User: The target is an addiction module antidote protein from Gammaproteobacteria: MGKTAEFKTSDYLQSEQDRAEYLKVALESNDDKLILLAMREIIDSMGGMSQLSQDTGLARESLYRTLSKKGNPRFDTLIKLLDYIGLEIDFIPKHKKAV

The starting binder is an antibody Fv: VH: DVKLQESGGGLVQPGGSLKLSCAASGFTFSSFPMSWVRQTPEKRLEWVAYINRDGSRTYYPDTVKGRFTISRDNAKNTLYLQMNSLKEDTAMYYCARHRGPLEPEDSREVWGAGTTVTVSS VL: DIQMTQSPSSLSASLGGKVTITCKASQDIEEYLAWYQHKPGKGPRLLIHYADFEQPGIPSRFSGSGSGRDYSFSISNLEPEDIATYYCLQDFNGFTFGGGTKLEIK

The two are predicted to dock like this:
Amino acid sequence: MGKTAEFKTSDYLQSEQDRAEYLKVALESNDDKLILLAMREIIDSMGGMSQLSQDTGLARESLYRTLSKKGNPRFDTLIKLLDYIGLEIDFIPKHKKAV
Amino acid sequence: DVKLQESGGGLVQPGGSLKLSCAASGFTFSSFPMSWVRQTPEKRLEWVAYINRDGSRTYYPDTVKGRFTISRDNAKNTLYLQMNSLKEDTAMYYCARHRGPLEPEDSREVWGAGTTVTVSS
Amino acid sequence: DIQMTQSPSSLSASLGGKVTITCKASQDIEEYLAWYQHKPGKGPRLLIHYADFEQPGIPSRFSGSGSGRDYSFSISNLEPEDIATYYCLQDFNGFTFGGGTKLEIK
């Protein structure tokens, strides 16, 4: 288990609200690498990749590749990960301000 | 600009004490975990202390546990390292800001230039 | 305690060339591995974390890879500014730096 990483990340990623806000900021960047990094850090705050593998049945090596810099999670994998971390997708219309 | 500046280094006798400071500017200090890291004369790097954002959690390796105390004053934007019972602790001491929260521009790790502590009999 | 064995301790290479540095952990560290650059008179600079994630603003000629116990760091298209000492760091359990690799440009 990643004891140091969990210790470092738990300070700001303890609640589902903290995790949602963190991921929201990452998504606003439109940078796939930052999004994958944010997901990795959220998982670290929850016991790490080993715990995720145990709880989901997904192979640990596959999870590392999925969340690596070059990872491209399938949509069904992404949904499982979001469910694991206690989040769901919500769609907000792109709203144009009246000026 | 994001900046960390260490101070308080100097010459100290074995068994003595010294307190290092690290002044932070250019970012929201209270939003970031901090550490002290040292480089020995043999050019090895050693992590020596970690503190979370509000100071409620600290962590030390066994080599300094019980002798060193990391603390922070978020109102003064300052990180501290109290070093007691000094012995084989001669090194350049660096203040480090860990990757912190939520803003991509503020996500990077930042280090100071260091302050030298010499323990000499 | 996790030990990090970094190789080689020093390197000499030509401008425009490529070098590779390795770190081996005493146990599986699950890609909790970072690479740092350290130049005299400055603090260390984080280049890569989680084995292969580059920090913002780091040139693409720096790369990292590895898993389990075995990790590598490479610099391609060497430039004079790359003269430095490089360290790996594990932060899986505790914090442990490798012994460092001094890079010289011949």
């Amino acid at each position: 288990m990643g004891k140091t990483a969990e210790f470092k990340t738990s300070d700001y990623l303890q609640s589902e609200q903290d995790r949602a806000e963190y991921l929201k900021v990452a998504l606003e960047s439109n940078d796939d690498k930052l999004i994958l990094l944010a997901m990795r850090e959220i998982i670290d705050s929850m016991g790490g990749m080993s715990q995720l593998s145990q709880d989901t049945g997904l192979a640990r090596e596959s999870l590392y590749r999925t969340l690596s810099k070059k990872g491209n999670p399938r949509f069904d994998t992404l949904i499982k990960l979001l469910d694991y971390i206690g989040l769901e997708i919500d769609f907000i219309p792109k709203h144009k301000k009246a000026v | 600009d994001v900046k960390l500046q260490e101070s308080g280094g100097g010459l100290v006798q074995p068994g003595g004490s010294l307190k290092l400071s690290c002044a932070a500017s250019g970012f929201t200090f209270s939003s970031f975990p901090m550490s002290w890291v040292r480089q020995t004369p043999e050019k090895r790097l050693e992590w020596v202390a970690y503190i979370n954002r509000d100071g409620s959690r600290t962590y030390y390796p066994d080599t300094v546990k019980g002798r060193f105390t990391i603390s922070r004053d978020n109102a003064k934007n300052t990180l501290y390292l109290q070093m007691n019972s000094l012995k084989e602790d001669t090194a350049m001491y660096y203040c480090a800001r860990h990757r912190g929260p939520l803003e991509p521009e503020d996500s990077r790790e930042v280090w100071g230039a260091g302050t030298t502590v010499t323990v000499s009999s | 305690d996790i030990q990090m064995t970094q190789s080689p301790s020093s390197l000499s290479a030509s401008l425009g060339g490529k070098v590779t540095i390795t770190c081996k952990a005493s146990q599986d560290i699950e890609e909790y591995l970072a690479w740092y650059q350290h130049k005299p008179g400055k603090g260390p600079r984080l280049l890569i974390h989680y084995a292969d994630f580059e920090q913002p603003g780091i040139p693409s000629r720096f790369s990292g890879s590895g898993s389990g116990r075995d990790y590598s760091f490479s610099i391609s298209n060497l430039e004079p500014e790359d003269i430095a000492t490089y360290y790996c760091l594990q932060d899986f359990n505790g914090f442990t730096f490798g012994g460092g690799t001094k890079l010289e440009i011949k």

Where do they meet?

Expert: Every structure and binding effect here is computed rather than measured. Binder residues are marked HC (heavy chain) or LC (light chain), target residues are unmarked, and numbering is sequential along each chain.

The site is mostly helical. The HC meets target F7, K8, D11, Y22 and E41. The LC covers the target's N-terminus, the helix bearing L37, R40 and D44, and residues from R60 to K69.

User: What happens with LC Y50A, F92Y and G94D together?

Expert: LC Y50 lies against L37, R40 and E41 and hydrogen-bonds to D44, while LC F92 and G94 hold the target's N-terminus through their backbones. The mutant ranks far lower than the start, which remains the incumbent, or best design so far. No reliable pose emerges. Losing the tyrosine ring may matter, but the swaps cannot be judged separately.

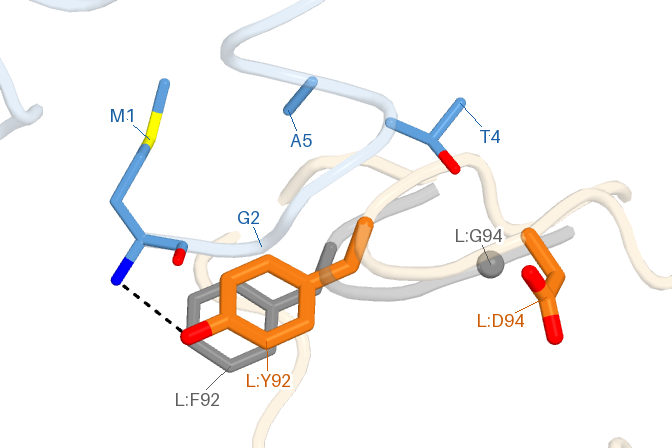
LC F92Y and G94D near target M1, G2, T4 and A5, with old side chains gray, new ones orange and target residues blue. In every panel, a dashed line is a polar contact in that particular model; the discussion ignores those that don't recur across predictions.

User: What about HC R99Y and P104Y with LC F95T?

Expert: HC R99 forms a salt bridge with E41, HC P104 has no consistent partner, and LC F95 rests on T4. This combination underperforms badly in silico. Its placement is too uncertain for contacts to explain why.

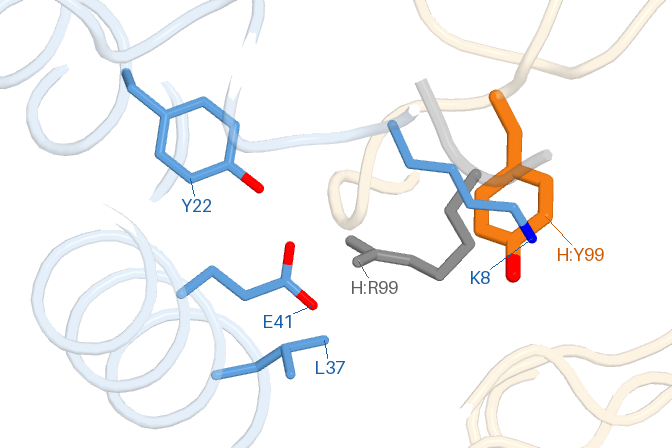
HC R99Y with target K8, Y22, L37 and E41.

User: And HC Y59E with LC F53H and G94L?

Expert: HC Y59 touches F7, LC F53 nestles among L36, L37, S68 and K69, and the LC G94 backbone bonds to T4. The set is computed to be strongly unfavorable. There is no trustworthy pose, so poorer hydrophobic packing is only a possible cause.

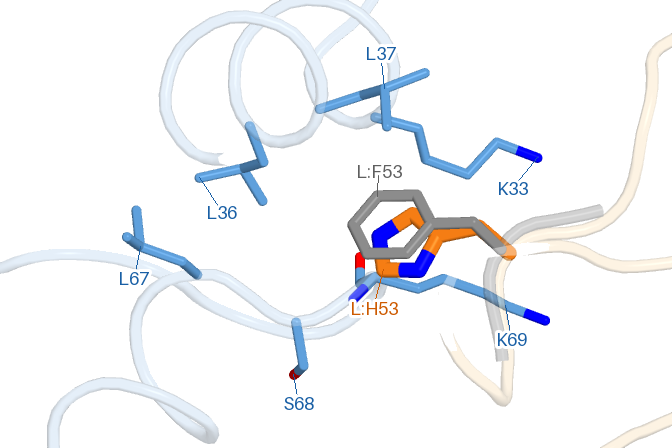
LC F53H laid onto the earlier design's pose, beside target L36, L37, S68 and K69.

User: How does HC R99K fare?

Expert: It replaces the arginine paired with E41, and the mutant ranks about level with the incumbent, so it is not adopted. Lysine keeps the salt bridge and hydrogen-bonds to Y22, suggesting that either positive side chain serves.

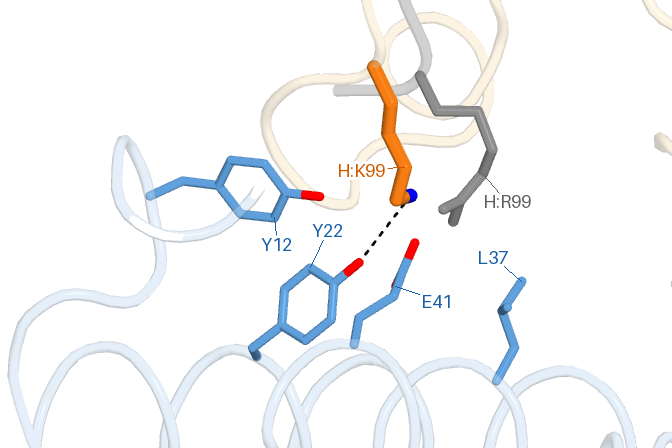
HC R99K among target Y12, Y22, L37 and E41.

User: What does HC E103Q do?

Expert: HC E103 only grazes V25. The mutant outperforms the start in silico and becomes the incumbent. Glutamine makes no lasting contact, so direct interactions do not explain the gain. Removing a negative charge near the target's acidic residues might help.

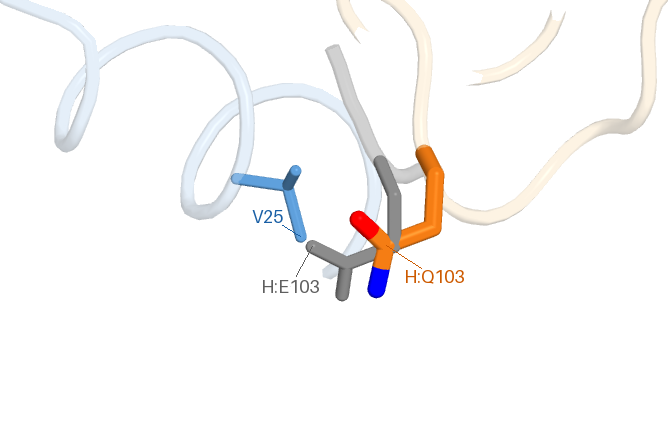
HC E103Q beside target V25.

User: And LC Y32H?

Expert: LC Y32 sits against A5 and D44, hydrogen-bonding to the latter. This mutant ranks far higher, and the swap is carried forward with HC E103Q. Histidine retains the A5 contact and the D44 bond, while LC E30 gains bonds to the backbone of M49 and S50. The smaller ring may let the loop settle closer.

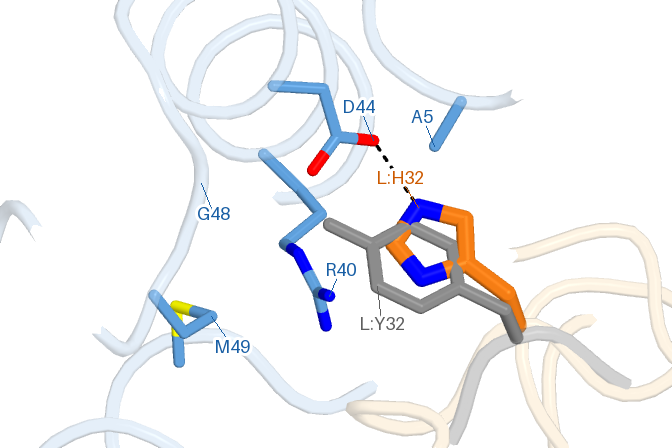
LC Y32H with target A5, R40, D44 and M49.

User: What comes of LC E31Q?

Expert: In the incumbent, LC E31 forms salt bridges with R40 and R60 and leans on Y64. The swap is computed to be highly unfavorable. Glutamine still touches Y64 and hydrogen-bonds to R40, but the salt bridges vanish and neighboring LC E30 loosens. These arginines apparently call for a negative charge.

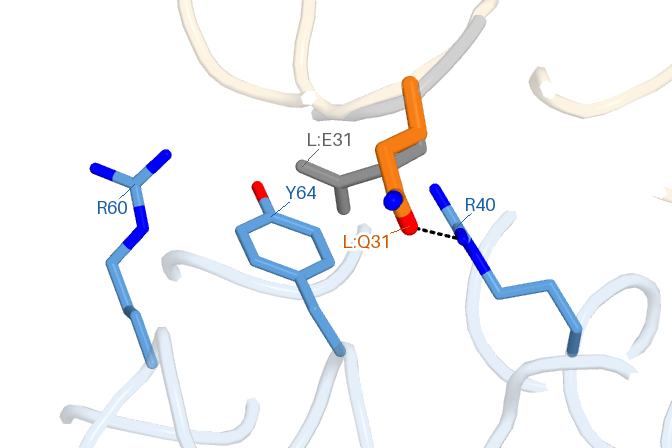
LC E31Q with target R40, R60 and Y64.

User: Suppose LC E31Q comes with LC Y50N and D91Q?

Expert: Besides that glutamate, this changes the tyrosine spanning L37 to D44 and the aspartate paired with K8. The mutant ranks far below the incumbent. The pose shifts, LC Q31 merely touches R40 and Y64, LC N50 makes only a backbone hydrogen bond with R40, and LC Q91 has no stable partner. Since LC E31Q is costly alone, the share of the other swaps is unclear.

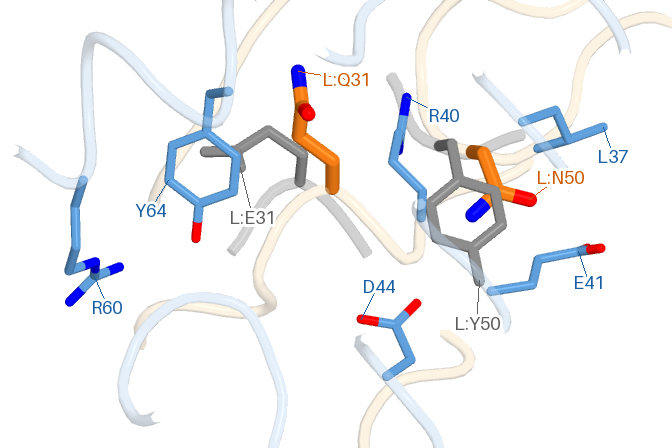
LC Y50N and E31Q near target L37, R40, E41, D44, R60 and Y64.

User: How about HC H98E?

Expert: HC H98 has no regular contact with the target. The swap is computed to be roughly neutral and is not kept. Glutamate gains a salt bridge to K8, perhaps offset by the cost of shedding water from the charges.

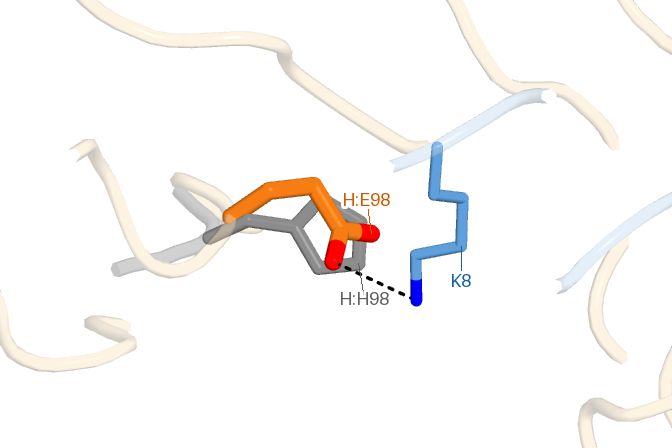
HC H98E beside target K8.

User: And LC D91T?

Expert: LC D91 pairs with the charge of K8. The ranking is essentially unchanged, and the incumbent stays. Threonine gives up that salt bridge and shows a backbone-to-backbone hydrogen bond with A5, so the charge seems dispensable.

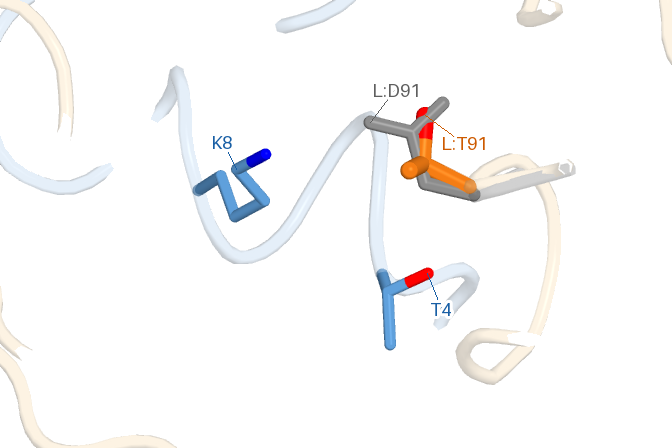
LC D91T near target T4 and K8.

User: What about LC D52W?

Expert: LC D52 touches K69 and hydrogen-bonds to its backbone. In silico, the mutant underperforms by a wide margin. Tryptophan lies against S68 and K69 without that bond, and LC F53 loses its hold on both. The bulky ring probably displaces its neighbor.

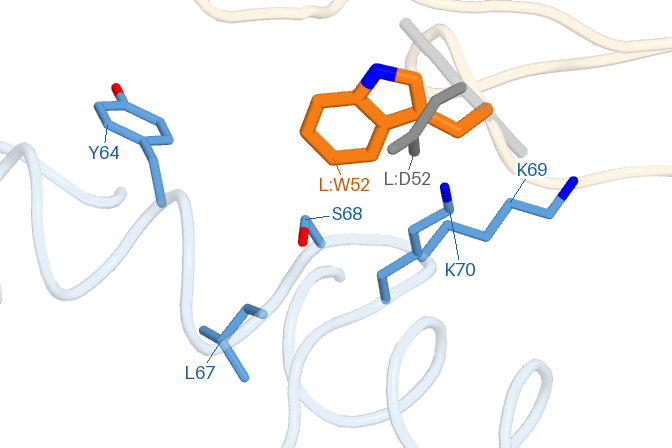
LC D52W with target Y64, L67, S68 and K69.

User: What is the effect of HC N52A?

Expert: HC N52 only brushes D11 in the incumbent. The mutant ranks much lower. Alanine brushes D11 too, and distant LC E30 loses a bond to the S50 backbone, which hardly explains so large a drop. Asparagine may help shape its own loop.

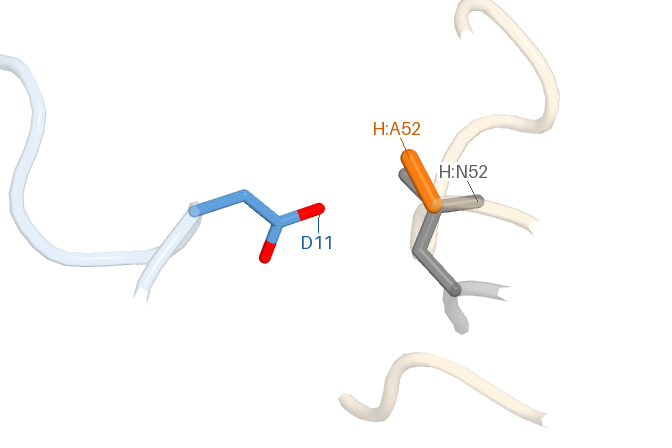
HC N52A beside target D11.

User: And LC E30A?

Expert: LC E30 hydrogen-bonds to M49 and S50, touches R60, and bonds to R40 through its own backbone. This mutant ranks lower. Alanine preserves only the R40 bond, so the lost side-chain interactions are the likely cost.

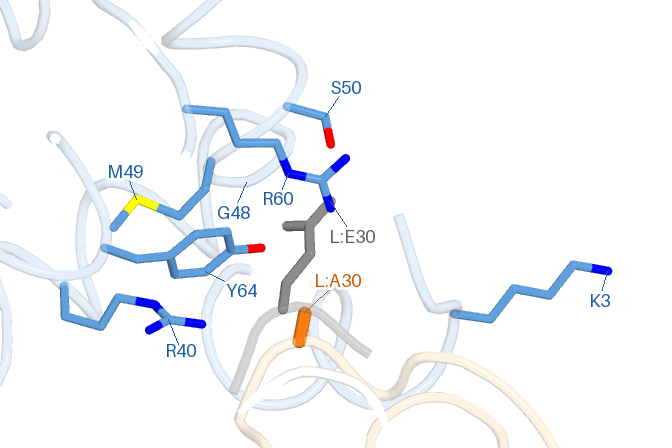
LC E30A with target R40, M49, S50 and R60.

User: What happens with HC R53H and G100A plus LC D91T?

Expert: HC R53 forms a salt bridge with D11, HC G100 has no settled contact, and LC D91 pairs with K8. The mutant outperforms the incumbent in silico, and all three swaps are carried forward. HC H53 hydrogen-bonds to Y12 and gathers around it with HC A100 and P33. HC R57 takes over the D11 salt bridge, and LC T91 bonds to A5 backbone to backbone. Because LC D91T alone is neutral, the gain plausibly comes from enclosing Y12, though neither HC swap is isolated.

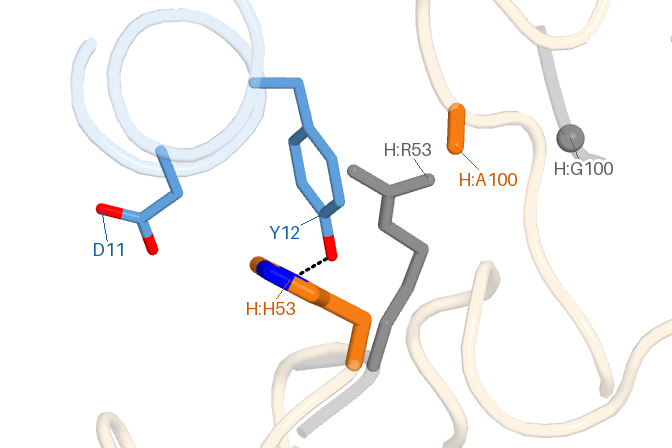
HC R53H and G100A with target D11 and Y12.

User: How does HC R57N fare?

Expert: HC R57 now lies along F7 and pairs with D11. The swap is computed to be very unfavorable. Asparagine makes no persistent contact, and HC H53 loses its backbone bond with Y12. Both reach and charge probably matter here.

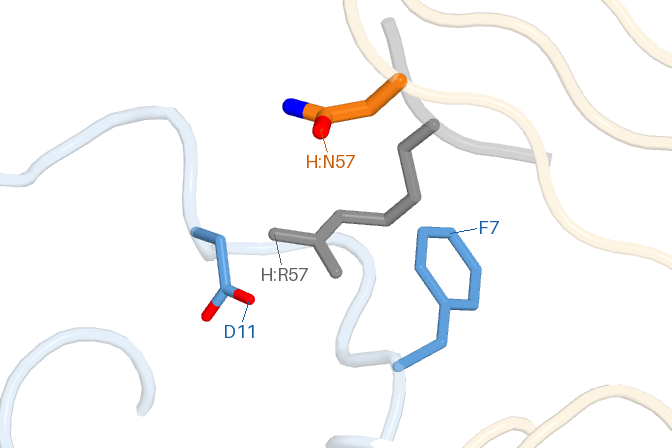
HC R57N near target F7 and D11.

User: And LC F53L?

Expert: The LC F53 ring fits against L36, L37, S68 and K69. The mutant ranks far lower, with no dependable pose. Leucine is also hydrophobic, so the ring's size and flat shape may be what count.

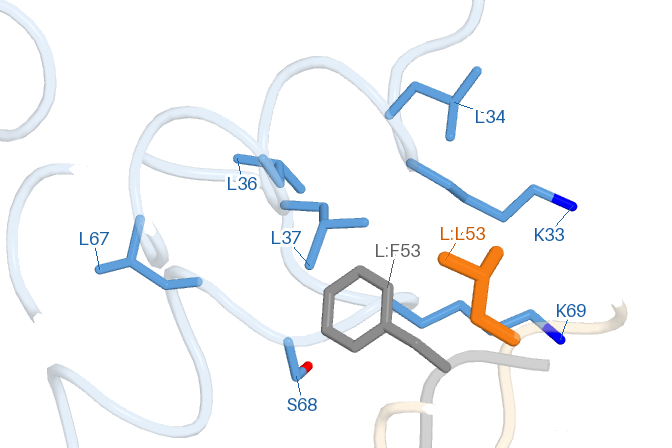
LC F53L with target L36, L37, S68 and K69.

User: Which design is best overall?

Expert: The incumbent carrying HC R53H, G100A and E103Q with LC Y32H and D91T, which ranks far higher than the start and has a confidently predicted interface.

Its sequence is: VH: DVKLQESGGGLVQPGGSLKLSCAASGFTFSSFPMSWVRQTPEKRLEWVAYINHDGSRTYYPDTVKGRFTISRDNAKNTLYLQMNSLKEDTAMYYCARHRAPLQPEDSREVWGAGTTVTVSS VL: DIQMTQSPSSLSASLGGKVTITCKASQDIEEHLAWYQHKPGKGPRLLIHYADFEQPGIPSRFSGSGSGRDYSFSISNLEPEDIATYYCLQTFNGFTFGGGTKLEIK

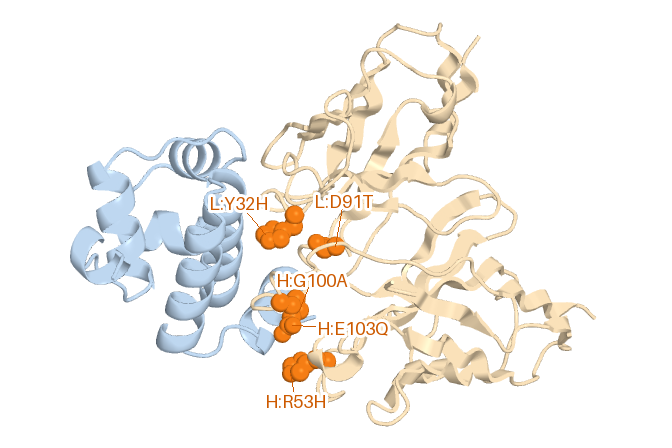
The whole final complex, with the target pale blue, the binder pale orange and side chains that differ from the start as orange spheres.

User: What does this target want from a binder?

Expert: On the LC, the predictions favor an acid at LC 31 facing R40 and R60, glutamate at LC 30 reaching the M49 backbone, and histidine at LC 32 beside D44. They also favor aspartate at LC 52 by K69 and phenylalanine at LC 53 against L36 and L37. LC Y50 looks central along the D44 helix, although it is never swapped alone.

On the HC, they favor arginine at HC 57 for F7 and D11, asparagine at HC 52, and neutral glutamine at HC 103. Histidine at HC 53 with alanine at HC 100 appears to suit Y12, and either arginine or lysine at HC 99 serves E41.

They argue against neutralizing LC 31, adding bulk at LC 52, replacing the LC 53 ring, or shortening LC 30, HC 52 or HC 57. Adding or removing a salt bridge to K8 makes little predicted difference.